Engineer: The target is a [ribosomal protein bS18]-alanine N-acetyltransferase from Rhodobacterales: MTPEALAALTHRAYRHLTPWSAAQFSQSLSNPHSLLATTEHAFVLGQIIVDEAEILALATDPDRQRTGEASRALTAFHTQAAARGATRVFLEVAAANDAARAFYSGQGYTRVGLRRAYYPRPDGTRDDAVIMSRSLP

The starting design is a 70-residue minibinder: MSIEPPPGGYTLVARVVDRDGNESTRLVRLDTEAEAEAVEEAAEVDIDAALAAPGIEFEDVEVTEIEVVR

The predicted pose of the binder on its target:
């Protein structure tokens, strides 16, 4: 999936957050530590730092949600991260984003922390981020 | 469902110990160089200051060391 396709998907999928541009995706993908896992209609972009992985972006085509695409993309990401030596994955998700938190909990992630006032909102207020993690494999 | 990574982002790496004495690691994204520098400067005071600067709270662990990496 090209940087242009990733940007287009996130523009369609993200309603309340600023999506990355194609240039930002291209810059991230040029990093040798980055890892991109895709399905036909979803992706997970992350990076491996020593023996830990961090998820930077995940999106699913809004017309394909609840079809298992995000789960398959995340499973592919976990498999590839483990093959590169990662033993744990971390991510941040908006505290108010109940659907995403439930999705990650169903994938074995647990809450390990909080980041206050991390996400900007359109109305000028800020939302906390829940820090979640799981072990690999 | 979204994570918003900035260009040139940094990662806070924390060494932690749980109440059973088990050591592990926590990762949190830092979005800007200014934020990363603020964490590093606050860390010269103490670890609590370094975590407070970006508003980070880890649950059920004691943080024993932090560093900032790209």
């Amino acid at each position: 999936m090209t940087p242009e396709a990733l940007a287009a998907l996130t523009h369609r999928a993200y309603r309340h957050l600023t999506p990355w541009s194609a240039a930002q995706f291209s810059q991230s993908l040029s990093n040798p530590h980055s890892l991109l896992a895709t399905t036909e209609h979803a992706f997970v972009l992350g990076q491996i730092i020593v023996d830990e992985a961090e998820i930077l972006a995940l999106a699913t085509d809004p017309d394909r949600q609840r079809t298992g695409e995000a789960s398959r993309a995340l499973t592919a990401f976990h498999t590839q991260a483990a093959a590169r030596g990662a033993t744990r994955v971390f991510l941040e998700v908006a505290a108010a984003n109940d659907a995403a938190r439930a999705f990650y909990s169903g994938q074995g992630y647990t809450r390990v922390g909080l980041r206050r006032a991390y996400y900007p909102r359109p109305d000028g207020t800020r939302d906390d981020a829940v820090i979640m993690s799981r072990s690999l494999p | 469902m979204s994570i918003e990574p900035p260009p040139g982002g940094y990662t806070l790496v924390a060494r932690v110990v749980d109440r059973d004495g088990n050591e592990s690691t926590r990762l949190v994204r830092l979005d800007t160089e200014a934020e990363a520098e603020a964490v590093e400067e606050a860390a010269e005071v103490d670890i609590d200051a370094a975590l407070a600067a970006p508003g980070i709270e880890f649950e059920d662990v004691e943080v024993t060391e932090i560093e900032v990496v790209r």

Where does it sit?

Analyst: The structures, and every effect on binding, are computational judgments from a predicted interface, not measurements. The binder's N-terminal loop lies against the target's Trp20 and Leu56. Its second strand crosses the target's Glu52, Glu54, Phe90 and Glu92, while its third strand and flanking loops follow the target's Arg111 to Arg116. Each mutant is compared with the reference, meaning the best design so far.

Engineer: What does asparagine in place of Ser2 do?

Analyst: It is predicted to be neutral. Ser2, in the N-terminal loop, only grazes the target's Tyr119, whereas asparagine hydrogen-bonds to the target backbone at Ala13 and Thr60. The binder's Met1 and Ile3 also gain contacts, yet these bring no clear benefit, and the starting design remains the reference.

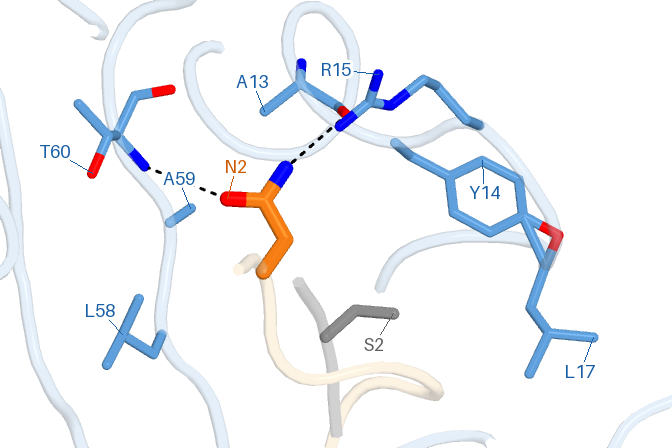
Asparagine in place of Ser2 near the target's Ala13 and Thr60, with the old side chain gray, the new one orange and target residues blue. The close-ups each come from a single predicted structure, whose polar contacts are dashed; a bond that most other predictions lack is treated as absent in the text.

Engineer: What about glutamine in place of Leu30, together with leucine in place of Glu59?

Analyst: The pair is predicted to be tolerated, leaving the reference unchanged. Either residue at position 30, on the second strand, merely brushes the target's Arg115. In the loop at 59, leucine gives up the salt bridge to the target's Arg111 and the contact with Gly113, but retains the backbone hydrogen bond to Val112. The two mutations' effects cannot be separated.

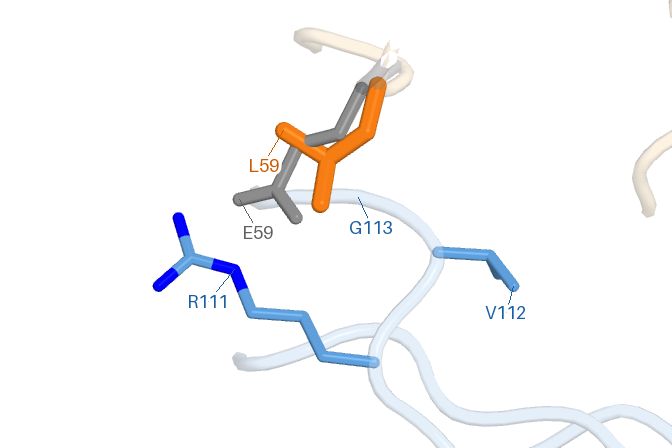
Leucine in place of Glu59, beside the target's Arg111, Val112 and Gly113.

Engineer: And isoleucine in place of Arg26, on the second strand?

Analyst: No real change in binding is expected, so Arg26 stays. Arginine lies against the target's Phe90 and Val112, and isoleucine reaches only Phe90. The binder's Leu27 picks up the target's Ile49, which may compensate.

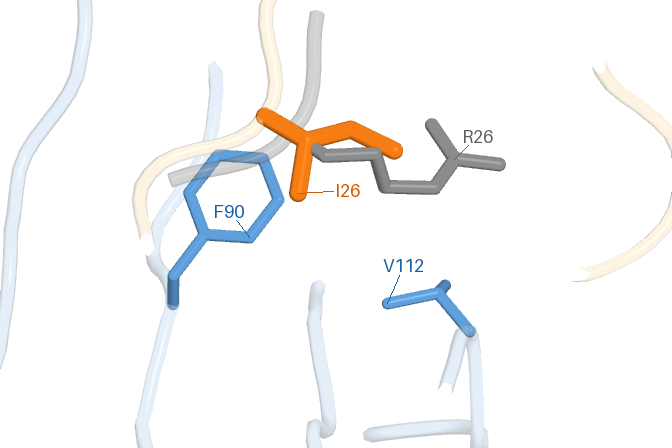
Isoleucine in place of Arg26, with the target's Phe90 and Val112.

Engineer: How does serine in place of Pro5 fare?

Analyst: It is predicted to boost binding greatly, and this mutant becomes the reference. Proline rests against the target's Trp20. Serine hydrogen-bonds to Trp20 through its backbone and pairs with the backbone of the target's Leu56, while the binder's Ile3 gains backbone pairing with Leu58 and contact with Tyr104. Proline has no amide hydrogen and restricts the chain, so replacing it probably lets the loop settle along this target strand.

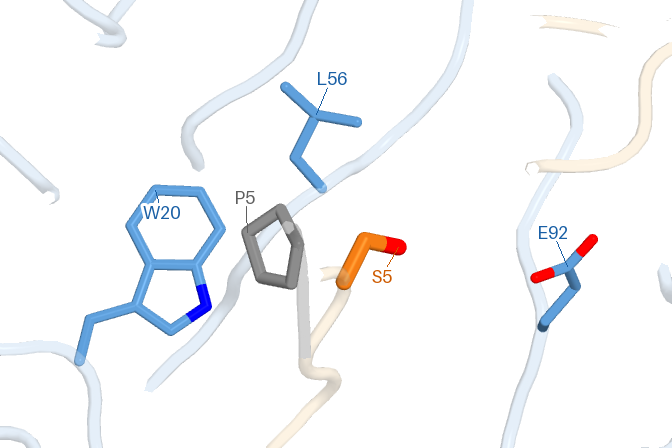
Serine in place of Pro5, near the target's Trp20 and Leu56.

Engineer: What happens with tyrosine in place of Ile3, in the same loop?

Analyst: That is expected to hurt, so Ile3 stays. Isoleucine nestles against the target's Leu91 and Tyr104 and pairs with the Leu58 backbone. Tyrosine touches Ile55, Leu58 and Tyr104, but loses both Leu91 and the pairing. The large ring may push the loop out of position.

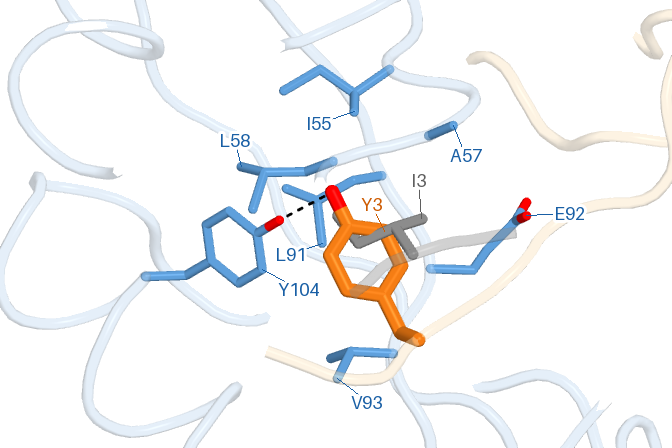
Tyrosine in place of Ile3, among the target's Ile55, Leu58, Leu91 and Tyr104.

Engineer: And arginine in place of Glu35, on the binder's helix?

Analyst: The reversal is predicted to be deleterious and is dropped. A salt bridge to the target's Arg115 gives way to a positive charge near Arg115 and Arg126, so repulsion is a likely cause. The binder's Asp31 also loses its hydrogen bond to the target's Tyr118.

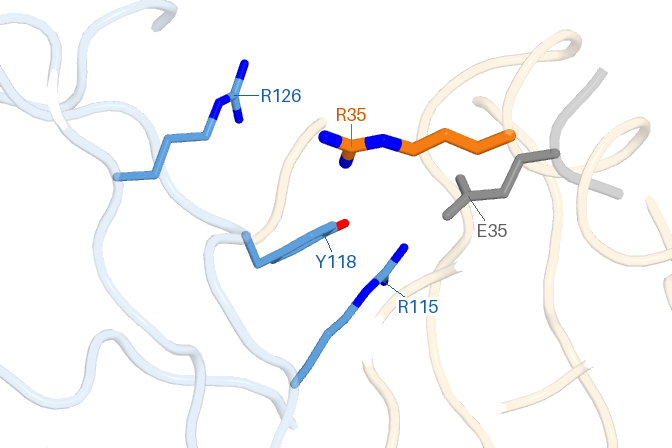
Arginine in place of Glu35, near the target's Arg115 and Arg126.

Engineer: Back at position 26, what about valine in place of Arg26?

Analyst: Valine is predicted to be severely damaging, so arginine remains. Arginine touches the target's Phe90 and Val112, despite lying near the like-charged Arg88, while the mutant cannot be placed reliably on the target. Valine may be too short, but isoleucine was tolerated in the earlier reference, and the contacts do not explain so large a gap.

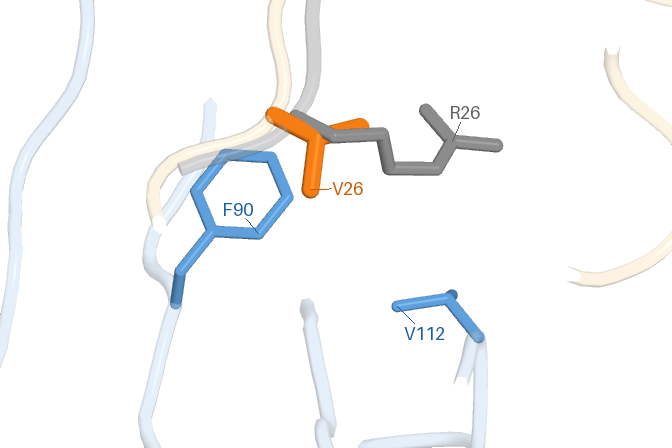
Valine in place of Arg26, with the target's Phe90 and Val112.

Engineer: What does phenylalanine in place of Leu27 do?

Analyst: It is predicted to diminish binding sharply and is rejected. Leucine, on the second strand, fits against the target's Glu52 and Phe90. With phenylalanine no dependable binding arrangement emerges, perhaps because the rigid ring needs more room.

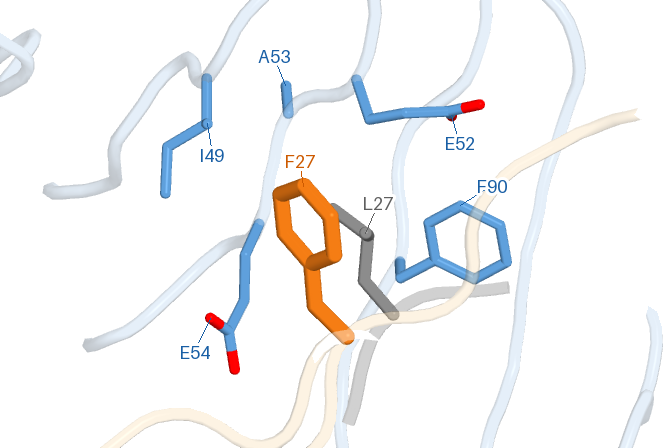
Phenylalanine in place of Leu27, near the target's Glu52 and Phe90.

Engineer: Further along that strand, how about leucine in place of Arg29?

Analyst: This is expected to hurt badly, and Arg29 is retained. Arginine forms a salt bridge with the target's Glu54, touches Leu56 and Glu92, and makes backbone hydrogen bonds with Glu92 and Arg115. The mutant's position is too uncertain to read contacts from, but a purely hydrophobic side chain plausibly suits this acidic patch poorly.

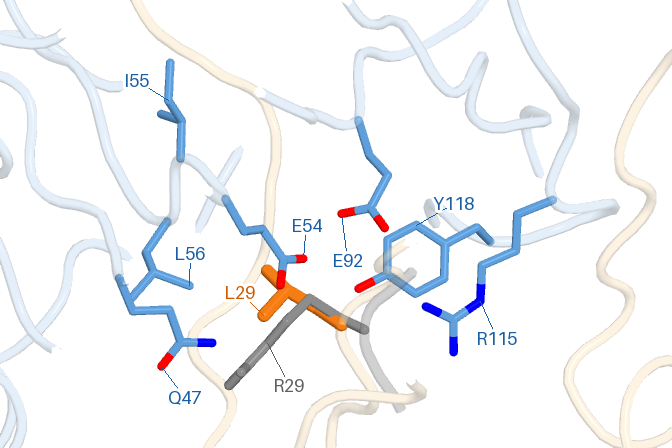
Leucine in place of Arg29, near the target's Glu54, Leu56, Glu92 and Arg115.

Engineer: What about glutamate in place of Ser24, plus aspartate in place of Glu59?

Analyst: Together they are predicted to be beneficial, and both enter the reference. Position 24, on the second strand, has no consistent target contact before or after. Aspartate preserves the salt bridge to the target's Arg111 and the backbone bond to Val112, though it loses Gly113. Added negative charge might suit this arginine-rich face, but the contacts show no clear cause, and neither mutation can take the credit alone.

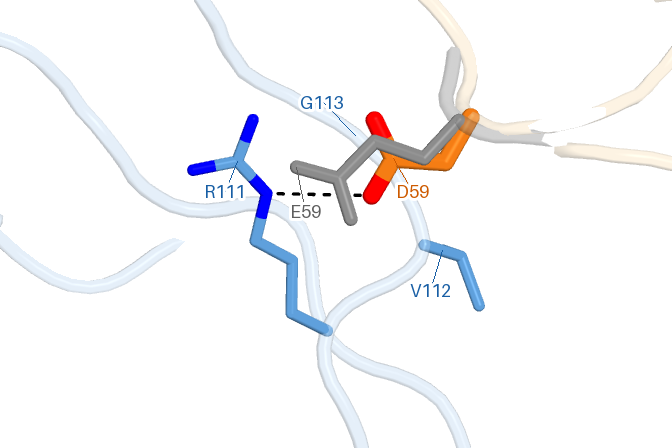
Aspartate in place of Glu59, beside the target's Arg111, Val112 and Gly113.

Engineer: And phenylalanine in place of Val28?

Analyst: A strongly deleterious effect is predicted, so valine stays. It sits on the second strand against the target's Glu92 and Ile131, and the mutant has no trustworthy placement. Crowding by the much larger ring is a reasonable guess.

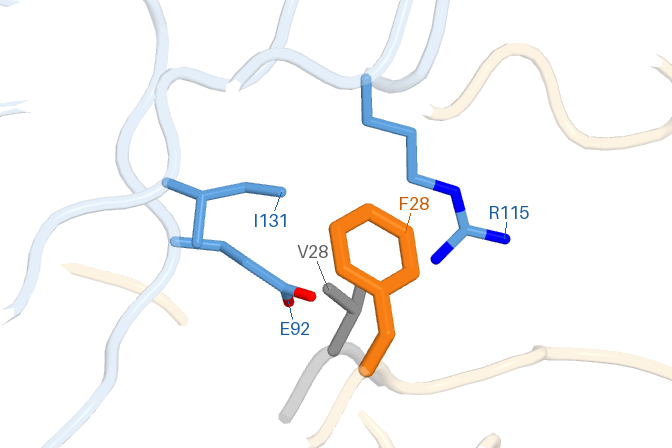
Phenylalanine in place of Val28, near the target's Glu92 and Ile131.

Engineer: How does proline in place of Ile3 compare?

Analyst: It is predicted to be tolerated, without displacing the reference. Proline loses isoleucine's backbone hydrogen bonds to the target's Tyr14 and Leu58, but still contacts Leu58, Leu91 and Tyr104. Taken with tyrosine, this suggests that a compact hydrophobic fit matters more here than those bonds.

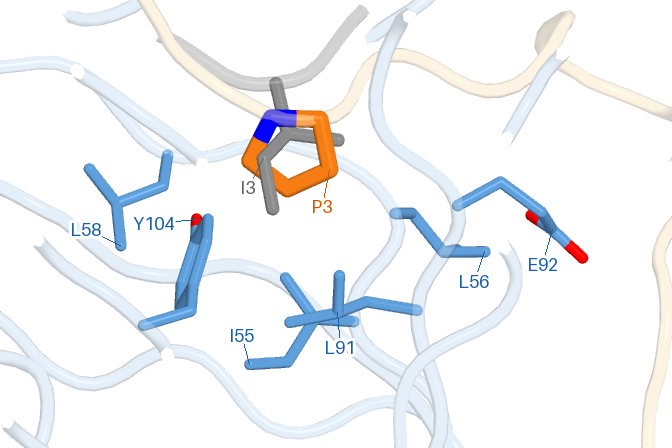
Proline in place of Ile3, among the target's Leu58, Leu91 and Tyr104.

Engineer: What about histidine in place of Arg29?

Analyst: The prediction is neutral, and arginine is kept. Histidine loses the salt bridge to the target's Glu54 but holds the Leu56 contact and the backbone bonds with Glu92 and Arg115. The bridge therefore looks dispensable, and histidine's polarity may be what separates it from leucine.

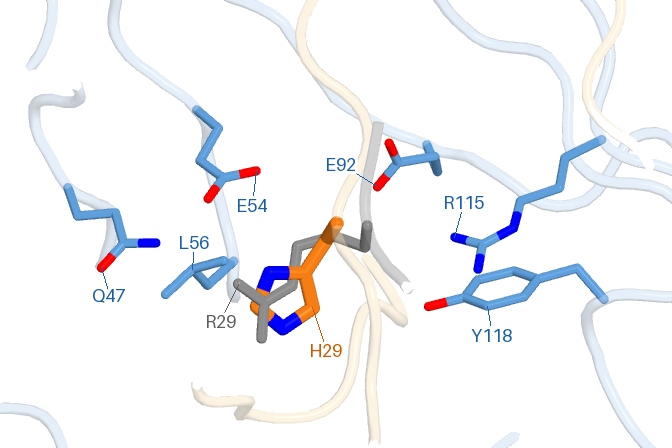
Histidine in place of Arg29, near the target's Glu54, Leu56, Glu92 and Arg115.

Engineer: And alanine in place of Glu35?

Analyst: Binding is expected to hold steady, and the reference stands. Alanine gives up the salt bridge to the target's Arg115 and makes no lasting contact. Arginine's penalty here thus probably comes from its charge or bulk, rather than from the missing bridge.

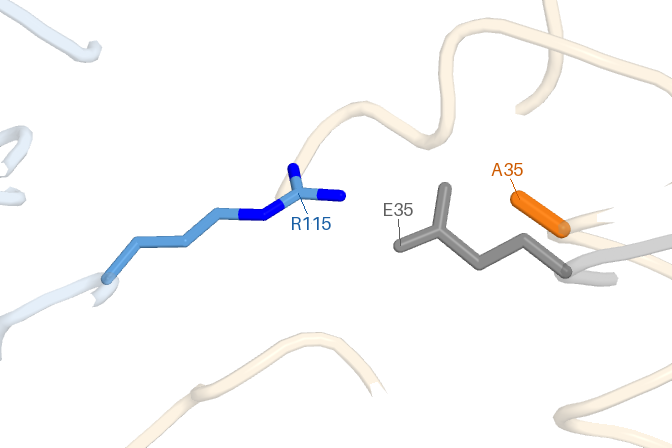
Alanine in place of Glu35, with the target's Arg115.

Engineer: What does alanine in place of Val69 do, on the fourth strand?

Analyst: It is predicted to be neutral and is not adopted. Valine leans on the target's Ile49, which alanine hardly reaches. The binder shifts, and its Met1 and Ser2 lose some contacts, but this hydrophobic touch appears to be optional.

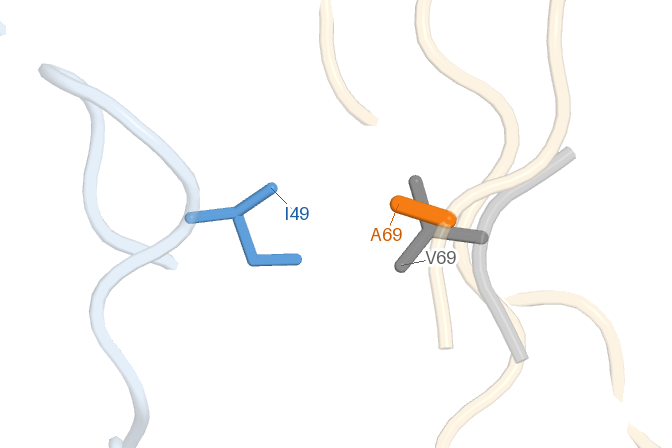
Alanine in place of Val69, with the target's Ile49.

Engineer: What about asparagine in place of Ser2, on the current reference?

Analyst: Here it is predicted to be advantageous, giving a new reference. Serine touches the target's Tyr14, whereas asparagine hydrogen-bonds to the Ala13 backbone and meets Ala59. The binder's Met1 trades a hydrogen bond to the target's Thr60 for one to Tyr104, and its Glu4 gains one to the Arg15 backbone. This mutation was neutral at the start, so its value seems to depend on context, perhaps on Ser5 seating the loop.

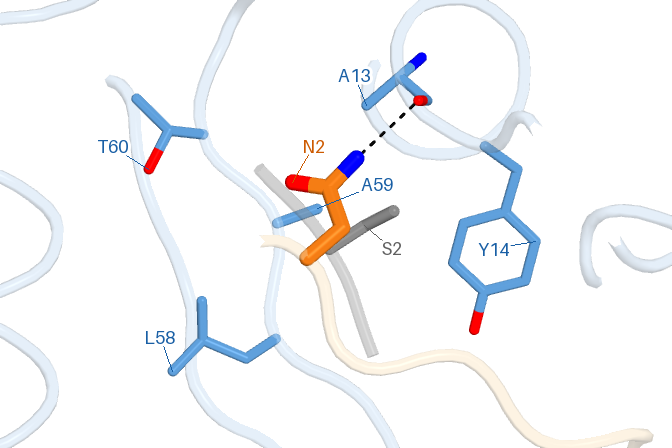
Asparagine in place of Ser2, near the target's Ala13, Tyr14 and Ala59.

Engineer: And isoleucine in place of Arg26, in this background?

Analyst: Again it is predicted to be tolerated, and Arg26 stays. Isoleucine removes the like charge near the target's Arg88 and keeps Phe90 but loses Val112, while the binder's Leu27 gains Ile49. These changes may roughly cancel.

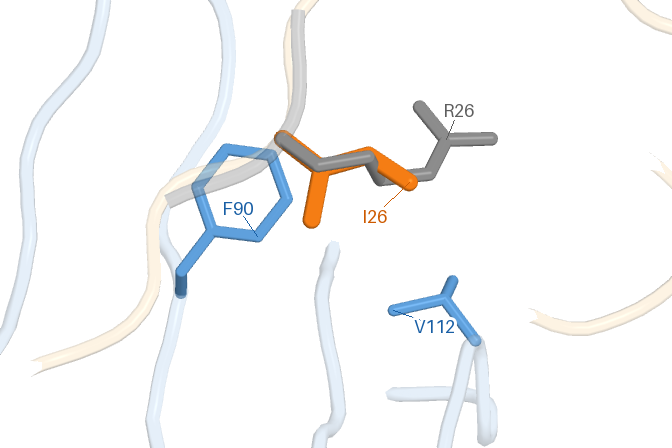
Isoleucine in place of Arg26, beside the target's Phe90 and Val112.

Engineer: How does proline in place of Glu4 fare?

Analyst: It is predicted to diminish binding and is left out. Glutamate lies against the target's Tyr14, His16 and Leu17 and hydrogen-bonds to the backbone of Arg15, His16 and Leu17. Proline offers no such acceptor and holds no stable contact. The binder's Met1 and Asn2 lose hydrogen bonds too, suggesting that Glu4 anchors the loop.

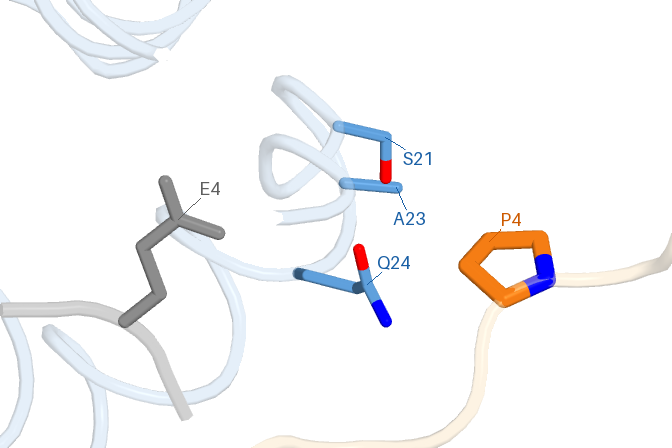
Proline in place of Glu4, with the old binder laid onto the new pose and the target's Ser21, Ala23 and Gln24 shown.

Engineer: Which design is best overall?

Analyst: The one carrying Asn2, Ser5, Glu24 and Asp59. It has a confidently modelled interface and is predicted to bind far better than the start: MNIESPPGGYTLVARVVDRDGNEETRLVRLDTEAEAEAVEEAAEVDIDAALAAPGIEFDDVEVTEIEVVR

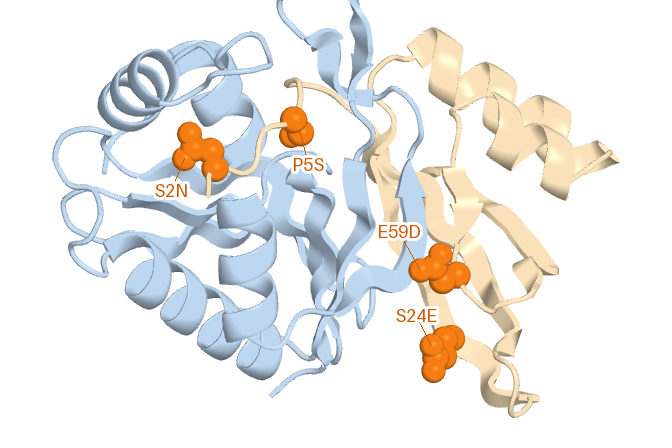
The final complex, with the target pale blue, the binder pale orange and side chains that differ from the start as orange spheres.

Engineer: So what does this target want from a binder?

Analyst: The predictions favor an N-terminal loop that pairs with the target's backbone at Leu56 and Leu58. That means serine rather than proline at binder position 5, a compact hydrophobic residue rather than tyrosine at 3, and glutamate rather than proline at 4, facing the target's Arg15 to Leu17 backbone. In that setting, asparagine at 2 is expected to help.

On the second strand, they favor arginine or isoleucine over valine at 26, Leu27 and Val28 over phenylalanine, and polar arginine or histidine over leucine at 29. The third strand and its flanking loops make backbone bonds with the target's Val112, Leu114 and Arg116, and Asp59 is favored in combination with Glu24. The salt bridges from binder positions 29 and 35 and the Val69 contact each appear dispensable, but a positive side chain at 35, facing the target's Arg115 and Arg126, is best avoided.